# Recognition of CtsR by a helical minibinder

The surface at issue lay near the N-terminus of CtsR, a transcriptional regulator from Bacillota. It was mostly helical, with a hydrophobic patch of leucine, isoleucine and phenylalanine side chains bordered by polar and acidic ones.

Target sequence: MASLSDIIETFIKQMISDTNGAVEIQRNELANQFNCVPSQINYVISTRFTTDRGYYVESRRGGGGHVRIKRINVSRPGNYLMHIVSSMGNSISQQSAEVFINNFIDYDVISEREGYIMKAASSDRVIGPVPMPDRDMLRATLLKNMIMSLLV

Starting binder, 85 residues: SIKEEFLEIFKRLAEKLKKELDEKGKLSLLSWKVFRTIFRIYMELVGSPELKSVNPNELPPDGEKAEENNKRIKEVIEIMLKELQ

Folding the sequences together gives this model.
Amino acid sequence: MASLSDIIETFIKQMISDTNGAVEIQRNELANQFNCVPSQINYVISTRFTTDRGYYVESRRGGGGHVRIKRINVSRPGNYLMHIVSSMGNSISQQSAEVFINNFIDYDVISEREGYIMKAASSDRVIGPVPMPDRDMLRATLLKNMIMSLLV
Amino acid sequence: SIKEEFLEIFKRLAEKLKKELDEKGKLSLLSWKVFRTIFRIYMELVGSPELKSVNPNELPPDGEKAEENNKRIKEVIEIMLKELQ
Repeated sequence: MASLSDIIETFIKQMISDTNGAVEIQRNELANQFNCVPSQINYVISTRFTTDRGYYVESRRGGGGHVRIKRINVSRPGNYLMHIVSSMGNSISQQSAEVFINNFIDYDVISEREGYIMKAASSDRVIGPVPMPDRDMLRATLLKNMIMSLLV
Repeated sequence: SIKEEFLEIFKRLAEKLKKELDEKGKLSLLSWKVFRTIFRIYMELVGSPELKSVNPNELPPDGEKAEENNKRIKEVIEIMLKELQ
């Protein structure tokens, strides 16, 4: 399904792909191009281009609405995945786990079928008998080990 | 419907690109990148047997073939808008 936010996200992802991992965006110029307000551009950047999704965003000092978006370097898949695994921490909710798994699918690190299995196996429906906070800690350990097993 | 919402947004963006071509004779580089994006989404959601051979990456708005390419881009946009009539 394609909303204006989805179109803008697709556009930015394509620009990042075209430039080998980084793009500089002037928010006002892009907003004019998509016939929307700059706050819509900010919304898309802040919600769709996060560290959890493999992006790093910085504002340029003195830049007049410029934003630089960099894809975390995936030319070395091991480095990217170790960063993601480290950022997961020792504890993860089901909602956050599904975001991480979807990112691995999007980066072709795992197949859609593998992601489905990981989501199911780590869900509250399955591991719910373990009480909090241990449940979220178990979920993090499960995901880290499943991901590392696929890389070896 | 969500498809109808996309098509309304698409039509407005395509018309804006066509207006730029009509007024300036060429797309800016940014406008061309927008064209590529909306063309790919159009082909995914709507499709067009007439346009299935078009590769927007081969139609940059500057360079040696700029006049030819901008003319082709306008033609492609007009076909897409006509198909939505």

Each round applied one or more mutations to the incumbent, the best design up to that point. All structures and binding outcomes were computed predictions, and none was tested by experiment.

## Round 1: lysine 16 to histidine

Binder Lys16, in helix 1, had no assignable partners because the starting design could not be placed reliably on CtsR. The model suggested that histidine left affinity lower than before, so lysine stayed. The variant's placement was also uncertain, and no contact explained the loss.

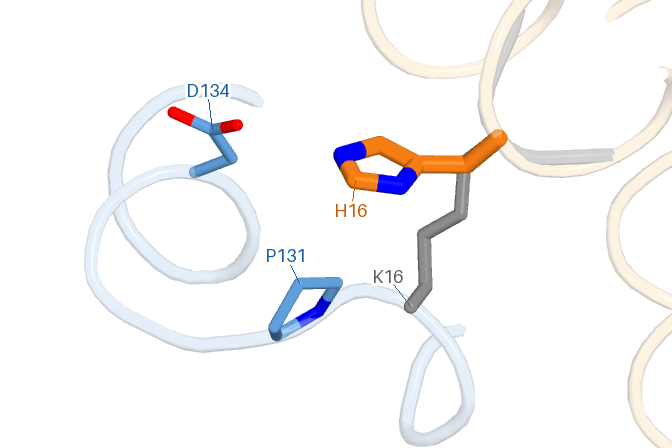
Lysine 16 to histidine near target Pro131 and Asp134, with the old binder laid onto the new pose, the old side chain gray, the new one orange and target residues blue. These views use one predicted model apiece and draw its polar contacts as dashes; the discussion ignores those that don't recur across predictions.

## Round 2: valine 34 to isoleucine

This mutation added one carbon to binder Val34, a helix 2 residue whose contacts were likewise unknown. Set against the incumbent, the variant's predicted binding was judged worse. It was dropped, with no dependable structure to show why.

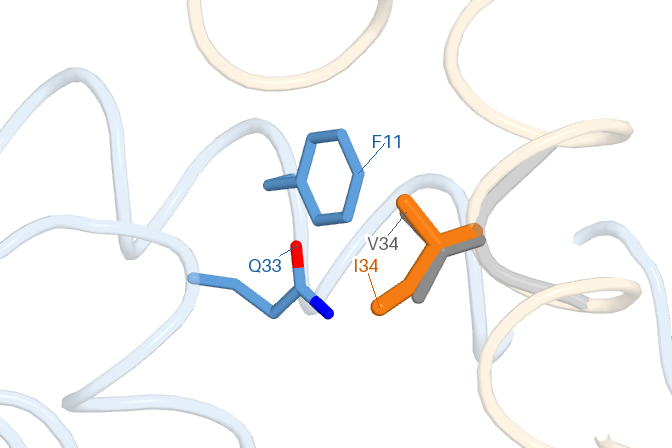
Valine 34 to isoleucine near target Phe11 and Gln33, with the old binder laid onto the new pose.

## Round 3: threonine 37 to serine

Binder Thr37, also in helix 2 and without defined partners, lost its methyl group. The variant behaved in the model as a compromised binder and was discarded. Its position on the target remained unresolved.

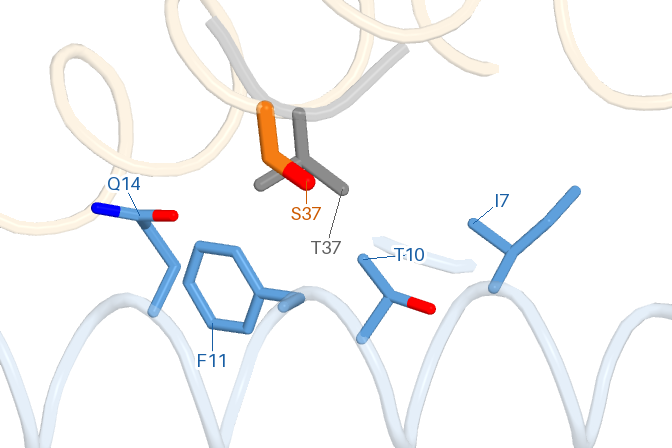
Threonine 37 to serine, with target Ile7, Thr10, Phe11 and Gln14.

## Round 4: lysine 16 to arginine, arginines 36 and 40 to tyrosine

Two charges on binder helix 2 gave way to aromatic rings, while position 16 exchanged one basic side chain for another. None of the old residues had reliable contacts. Predicted affinity fell, and the starting design stood. Without a credible pose, the loss could not be traced to any one mutation.

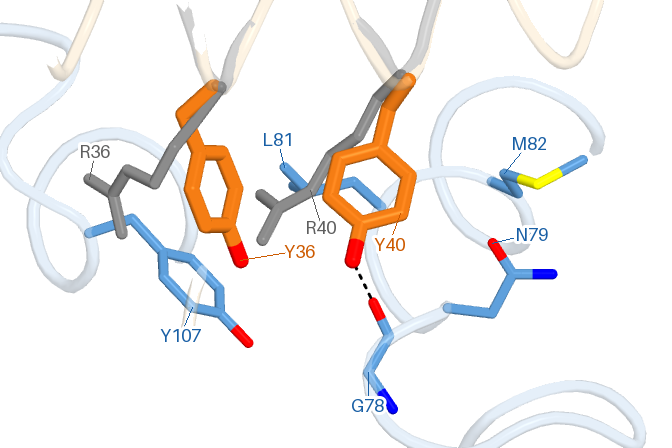
Arginines 36 and 40 to tyrosine near target Gly78, Asn79, Leu81, Met82 and Tyr107, with the old binder laid onto the new pose.

## Round 5: phenylalanine 6 to lysine

Binder Phe6, in helix 1 and with no established partners, became a flexible cation. Predicted binding was judged far better, and the variant became the incumbent. The complex was now well defined, with binder Lys6 lying against target Ser3 and Asp6 and forming a salt bridge to the latter. This polar edge of the site probably suited lysine better than an aromatic ring.

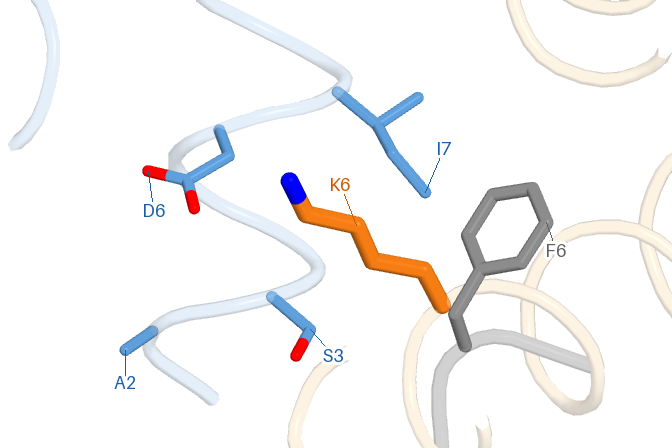
Phenylalanine 6 to lysine, with target Ala2, Ser3, Asp6 and Ile7.

## Round 6: serine 31 to tyrosine

Binder Ser31, in helix 2, had made a hydrogen bond to target Gln33. The tyrosine variant was modelled as a severely compromised binder and was rejected. It no longer docked reliably, perhaps because the ring needed more room than the site offered.

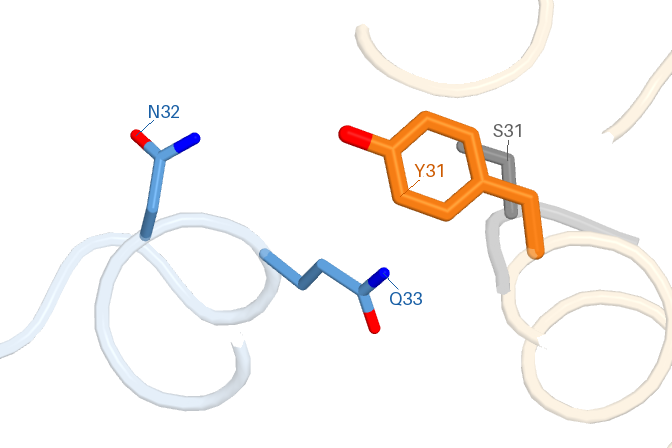
Serine 31 to tyrosine, with target Asn32 and Gln33.

## Round 7: isoleucine 2 to glutamate

At the start of helix 1, binder Ile2 had only grazed target Ser3. The model suggested that glutamate raised affinity, and the mutation was carried forward. The contacts did not explain this, since binder Glu2 sat near the like charge of target Asp6. One possibility was that an acidic residue stabilized the N-terminal end of the binder's own helix.

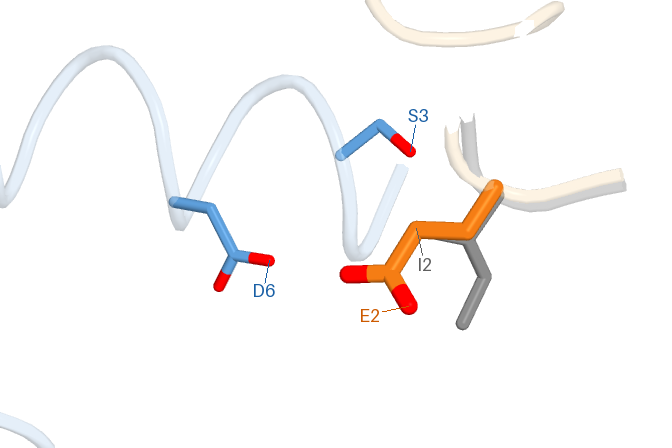
Isoleucine 2 to glutamate, with target Ser3 and Asp6.

## Round 8: isoleucine 9 to arginine

Binder Ile9, in helix 1, had nestled against target Ser3, Leu4 and Ile7. With arginine, computed binding was judged far worse than the incumbent's, so isoleucine remained. The variant had no dependable pose, plausibly because a charge was costly to bury against two aliphatic side chains.

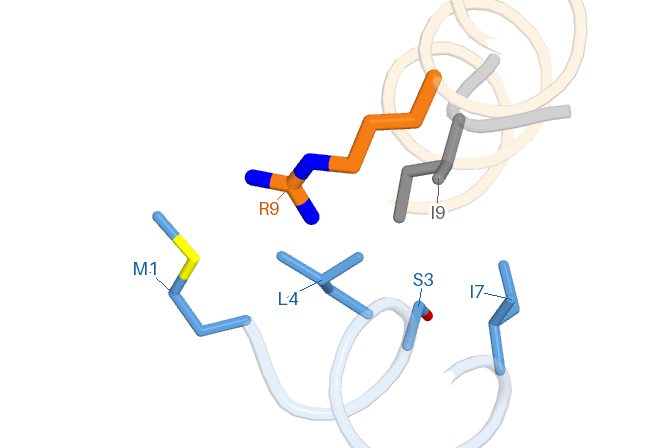
Isoleucine 9 to arginine near target Met1, Ser3, Leu4 and Ile7, with the variant laid onto the earlier design's pose.

## Round 9: leucine 13 to valine

Binder Leu13, in helix 1, had rested on target Phe34. The valine variant behaved as a roughly equivalent binder in the prediction and was not adopted. Valine still reached target Phe34, as binder Val34 now did too, while binder Lys16 traded hydrogen bonds to the target's Asn32 backbone and Asn35 for packing against its Asn32 and Gln33. Leucine's full length seemed unnecessary.

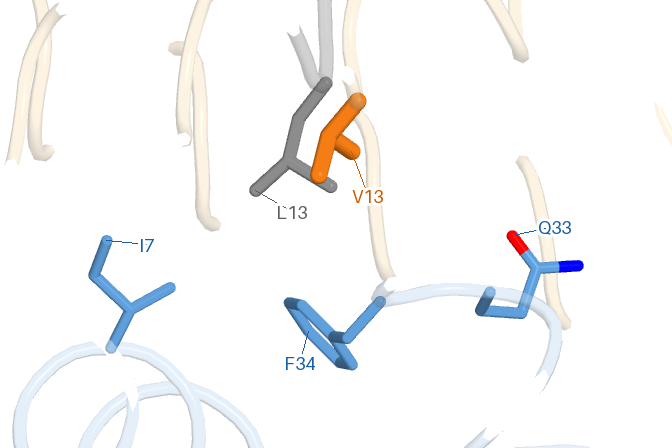
Leucine 13 to valine, with target Ile7, Gln33 and Phe34.

## Round 10: serine 31 to alanine

This mutation removed the hydroxyl of binder Ser31, a hydrogen-bond partner of target Gln33. Modelled affinity stayed about where it was, and serine was retained. Alanine merely brushed that glutamine, and a few contacts shifted elsewhere. Taken with the tyrosine result, this implied that small size mattered more here than the hydrogen bond.

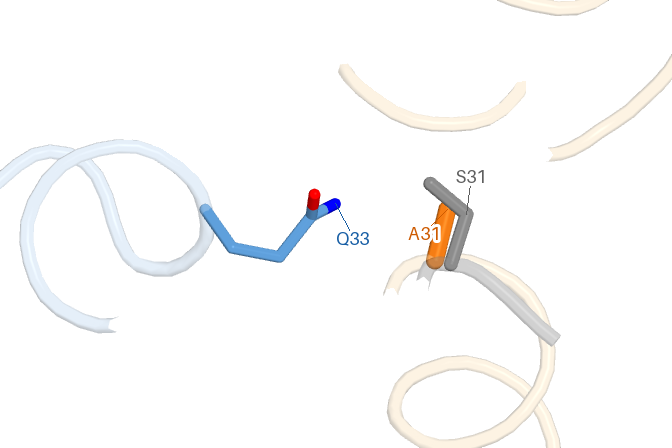
Serine 31 to alanine, with target Gln33.

## Round 11: leucine 13 to alanine, lysine 16 to arginine, isoleucine 41 to methionine

Binder Leu13 had contacted target Phe34, and binder Lys16 had hydrogen-bonded to the target's Asn32 backbone and Asn35. In helix 2, binder Ile41 had leaned on target Ile7. The triple variant's predicted binding was judged better, and it became the incumbent.

Binder Ala13 only skimmed target Gln33 and Asn35, binder Arg16 lay along target Gln33 and hydrogen-bonded to it, and binder Met41 reached target Thr10 as well as Ile7. Binder Lys6 gave up its packing and salt bridge with target Asp6, and both it and binder Phe10 gained contact with target Ile7. Binder Val34 also met target Phe34. Fuller coverage of the hydrophobic patch may have produced the gain, but no single mutation could be credited.

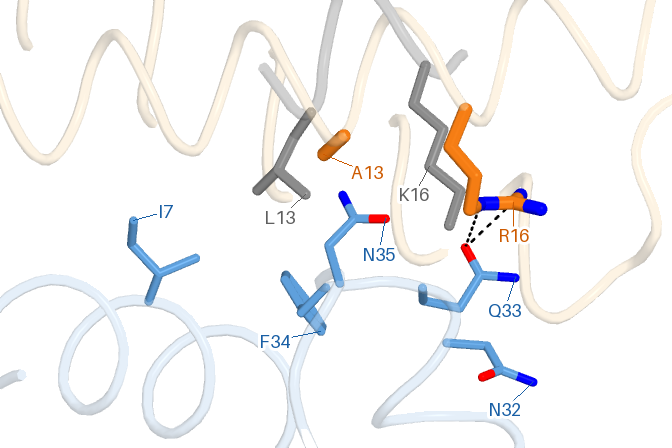
Lysine 16 to arginine and leucine 13 to alanine, with target Ile7, Asn32, Gln33, Phe34 and Asn35.

## Round 12: lysine 6 to phenylalanine

In the new incumbent, binder Lys6 lay against target Ile7. Restoring phenylalanine gave a much weaker predicted binder, so lysine was kept. The ring touched target Ser3, Asp6 and Ile7, so lack of contact was not the cause. Nor was a lost salt bridge, since the incumbent showed none there. Lysine may instead have offered longer-range attraction and better solvation beside the target's aspartate.

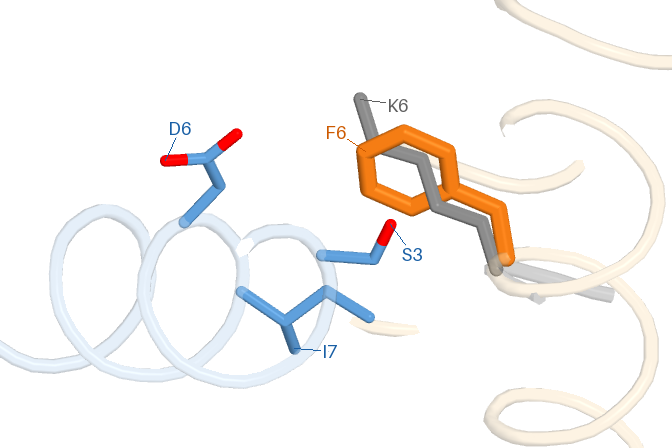
Lysine 6 to phenylalanine, with target Ser3, Asp6 and Ile7.

## Round 13: glutamate 5 to serine, arginine 16 and leucine 30 to methionine

On binder helix 1, Glu5 had hydrogen-bonded to target Ser3, and Arg16 to target Gln33. Binder Leu30, in helix 2, had fitted against target Phe11, Glu29 and Gln33. The model suggested that the combination left affinity far lower, and it was rejected. No reliable complex formed, possibly because polar contacts and packing were disturbed together.

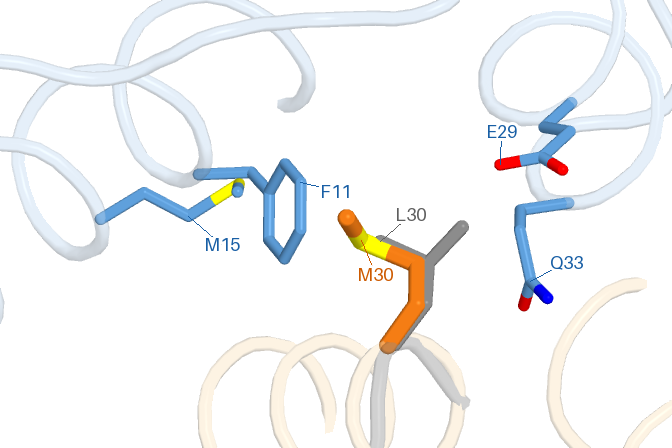
Leucine 30 to methionine near target Phe11, Met15, Glu29 and Gln33, with the variant laid onto the earlier design's pose.

## Round 14: valine 34 to asparagine

Binder Val34 had sat among target Phe11, Gln33 and Phe34. Against the incumbent, the asparagine variant's predicted binding was judged far worse, and valine stayed. The pose became uncertain, probably because an amide was poorly suited to two aromatic neighbours. Isoleucine's earlier result hinted that size also mattered, although it came from a design with no settled placement.

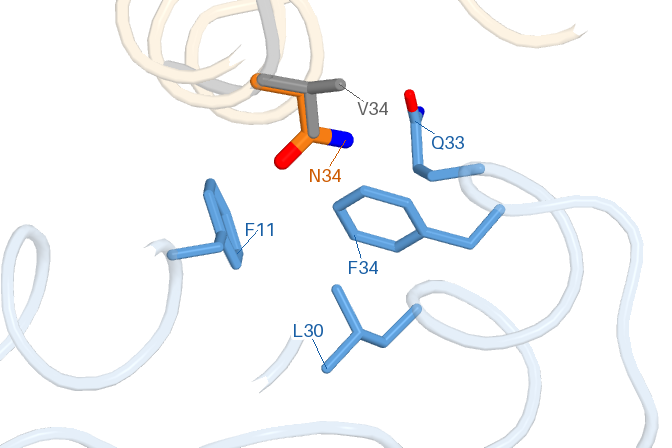
Valine 34 to asparagine near the target's Phe11, Leu30, Gln33 and Phe34, with the variant laid onto the earlier design's pose.

## Round 15: isoleucine 9 to valine, arginine 16 to proline, leucine 30 to lysine

Binder Ile9 had covered target Ser3, Leu4 and Ile7. Binder Arg16 and Leu30 had shared target Gln33, with the leucine also reaching target Phe11 and Glu29. The variant behaved in the model as a badly compromised binder and was dropped. It could not be placed with confidence. Reduced packing, a proline within a helix and a charge beside an aromatic ring were all plausible causes that this round could not separate.

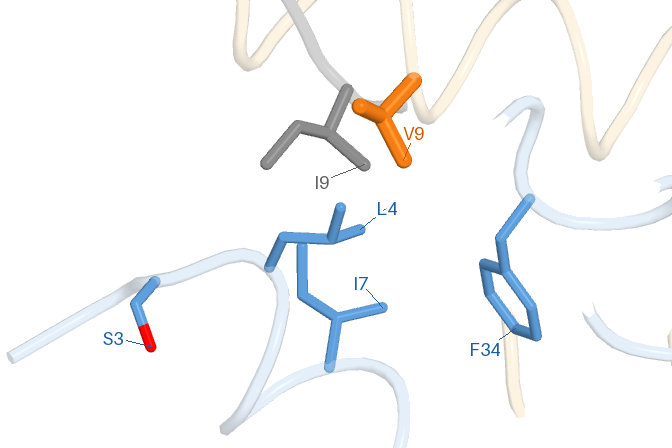
Isoleucine 9 to valine, with target Ser3, Leu4, Ile7 and Phe34.

## Round 16: glutamate 2 and arginine 16 to tyrosine, leucine 30 to asparagine

Binder Glu2 had lain near target Asp6, binder Arg16 on target Gln33, and binder Leu30 against target Phe11, Glu29 and Gln33. Predicted affinity fell steeply, and the incumbent held. Despite removing a like-charge pairing, the variant lacked a defined pose. Loss of the leucine or arginine contacts may have contributed, but neither was tested alone.

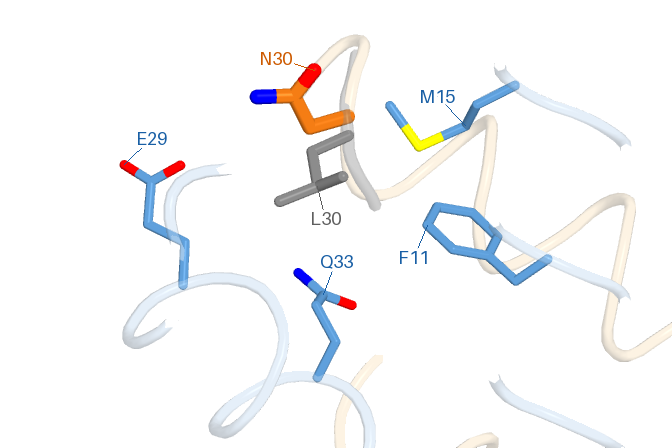
Leucine 30 to asparagine near target Phe11, Met15, Glu29 and Gln33, with the variant laid onto the earlier design's pose.

## Round 17: arginine 40 to glutamine

Binder Arg40, in helix 2, had formed a hydrogen bond with target Gln14. The variant's computed binding was judged about equivalent, so arginine remained. Glutamine preserved that bond, and binder Lys6 regained its salt bridge to target Asp6. A positive charge appeared dispensable at binder position 40.

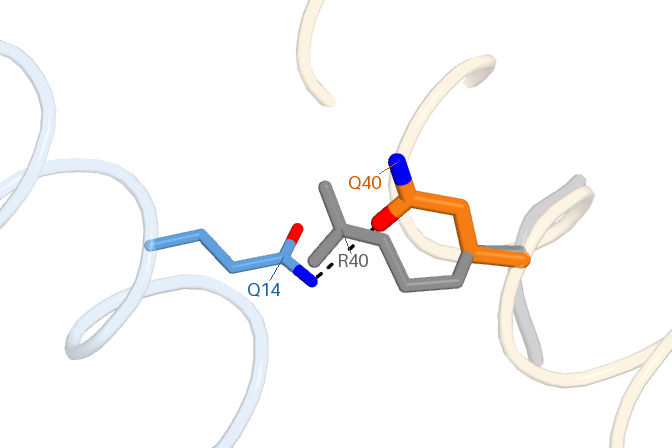
Arginine 40 to glutamine, with target Gln14.

## The highest-ranked design

The variant from round 11 ranked best overall, far above the start and with a confidently predicted interface. It carried isoleucine 2 to glutamate, phenylalanine 6 to lysine, leucine 13 to alanine, lysine 16 to arginine and isoleucine 41 to methionine.

Final sequence: SEKEEKLEIFKRAAERLKKELDEKGKLSLLSWKVFRTIFRMYMELVGSPELKSVNPNELPPDGEKAEENNKRIKEVIEIMLKELQ

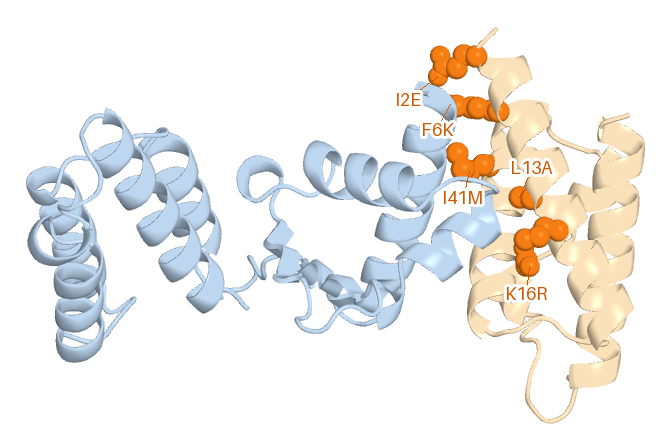
The whole final complex, with the target pale blue, the binder pale orange and side chains that differ from the start as orange spheres.

## What CtsR asked of a binder

The predictions favored nonpolar side chains over target Leu4, Ile7, Phe11 and Phe34. The evidence was clearest for binder Ile9 and Val34. Binder Phe10, Leu30, Thr37 and Met41 completed the cover, although Leu30 was only ever changed alongside other residues.

Around this core, the model preferred lysine to phenylalanine at binder position 6 and glutamate to isoleucine at 2. It accepted a small residue at 31 and either arginine or glutamine at 40, and it favored Ala13, Arg16 and Met41 as a set. Binder Glu5 bonded to target Ser3, binder Lys33 lay across target Phe11 and Met15, and binder Arg36 formed a salt bridge with target Asp18, but their individual worth was untested.

The predictions argued most strongly against a charge at binder position 9, a polar amide at 34, and bulky aromatic rings at 6 or 31.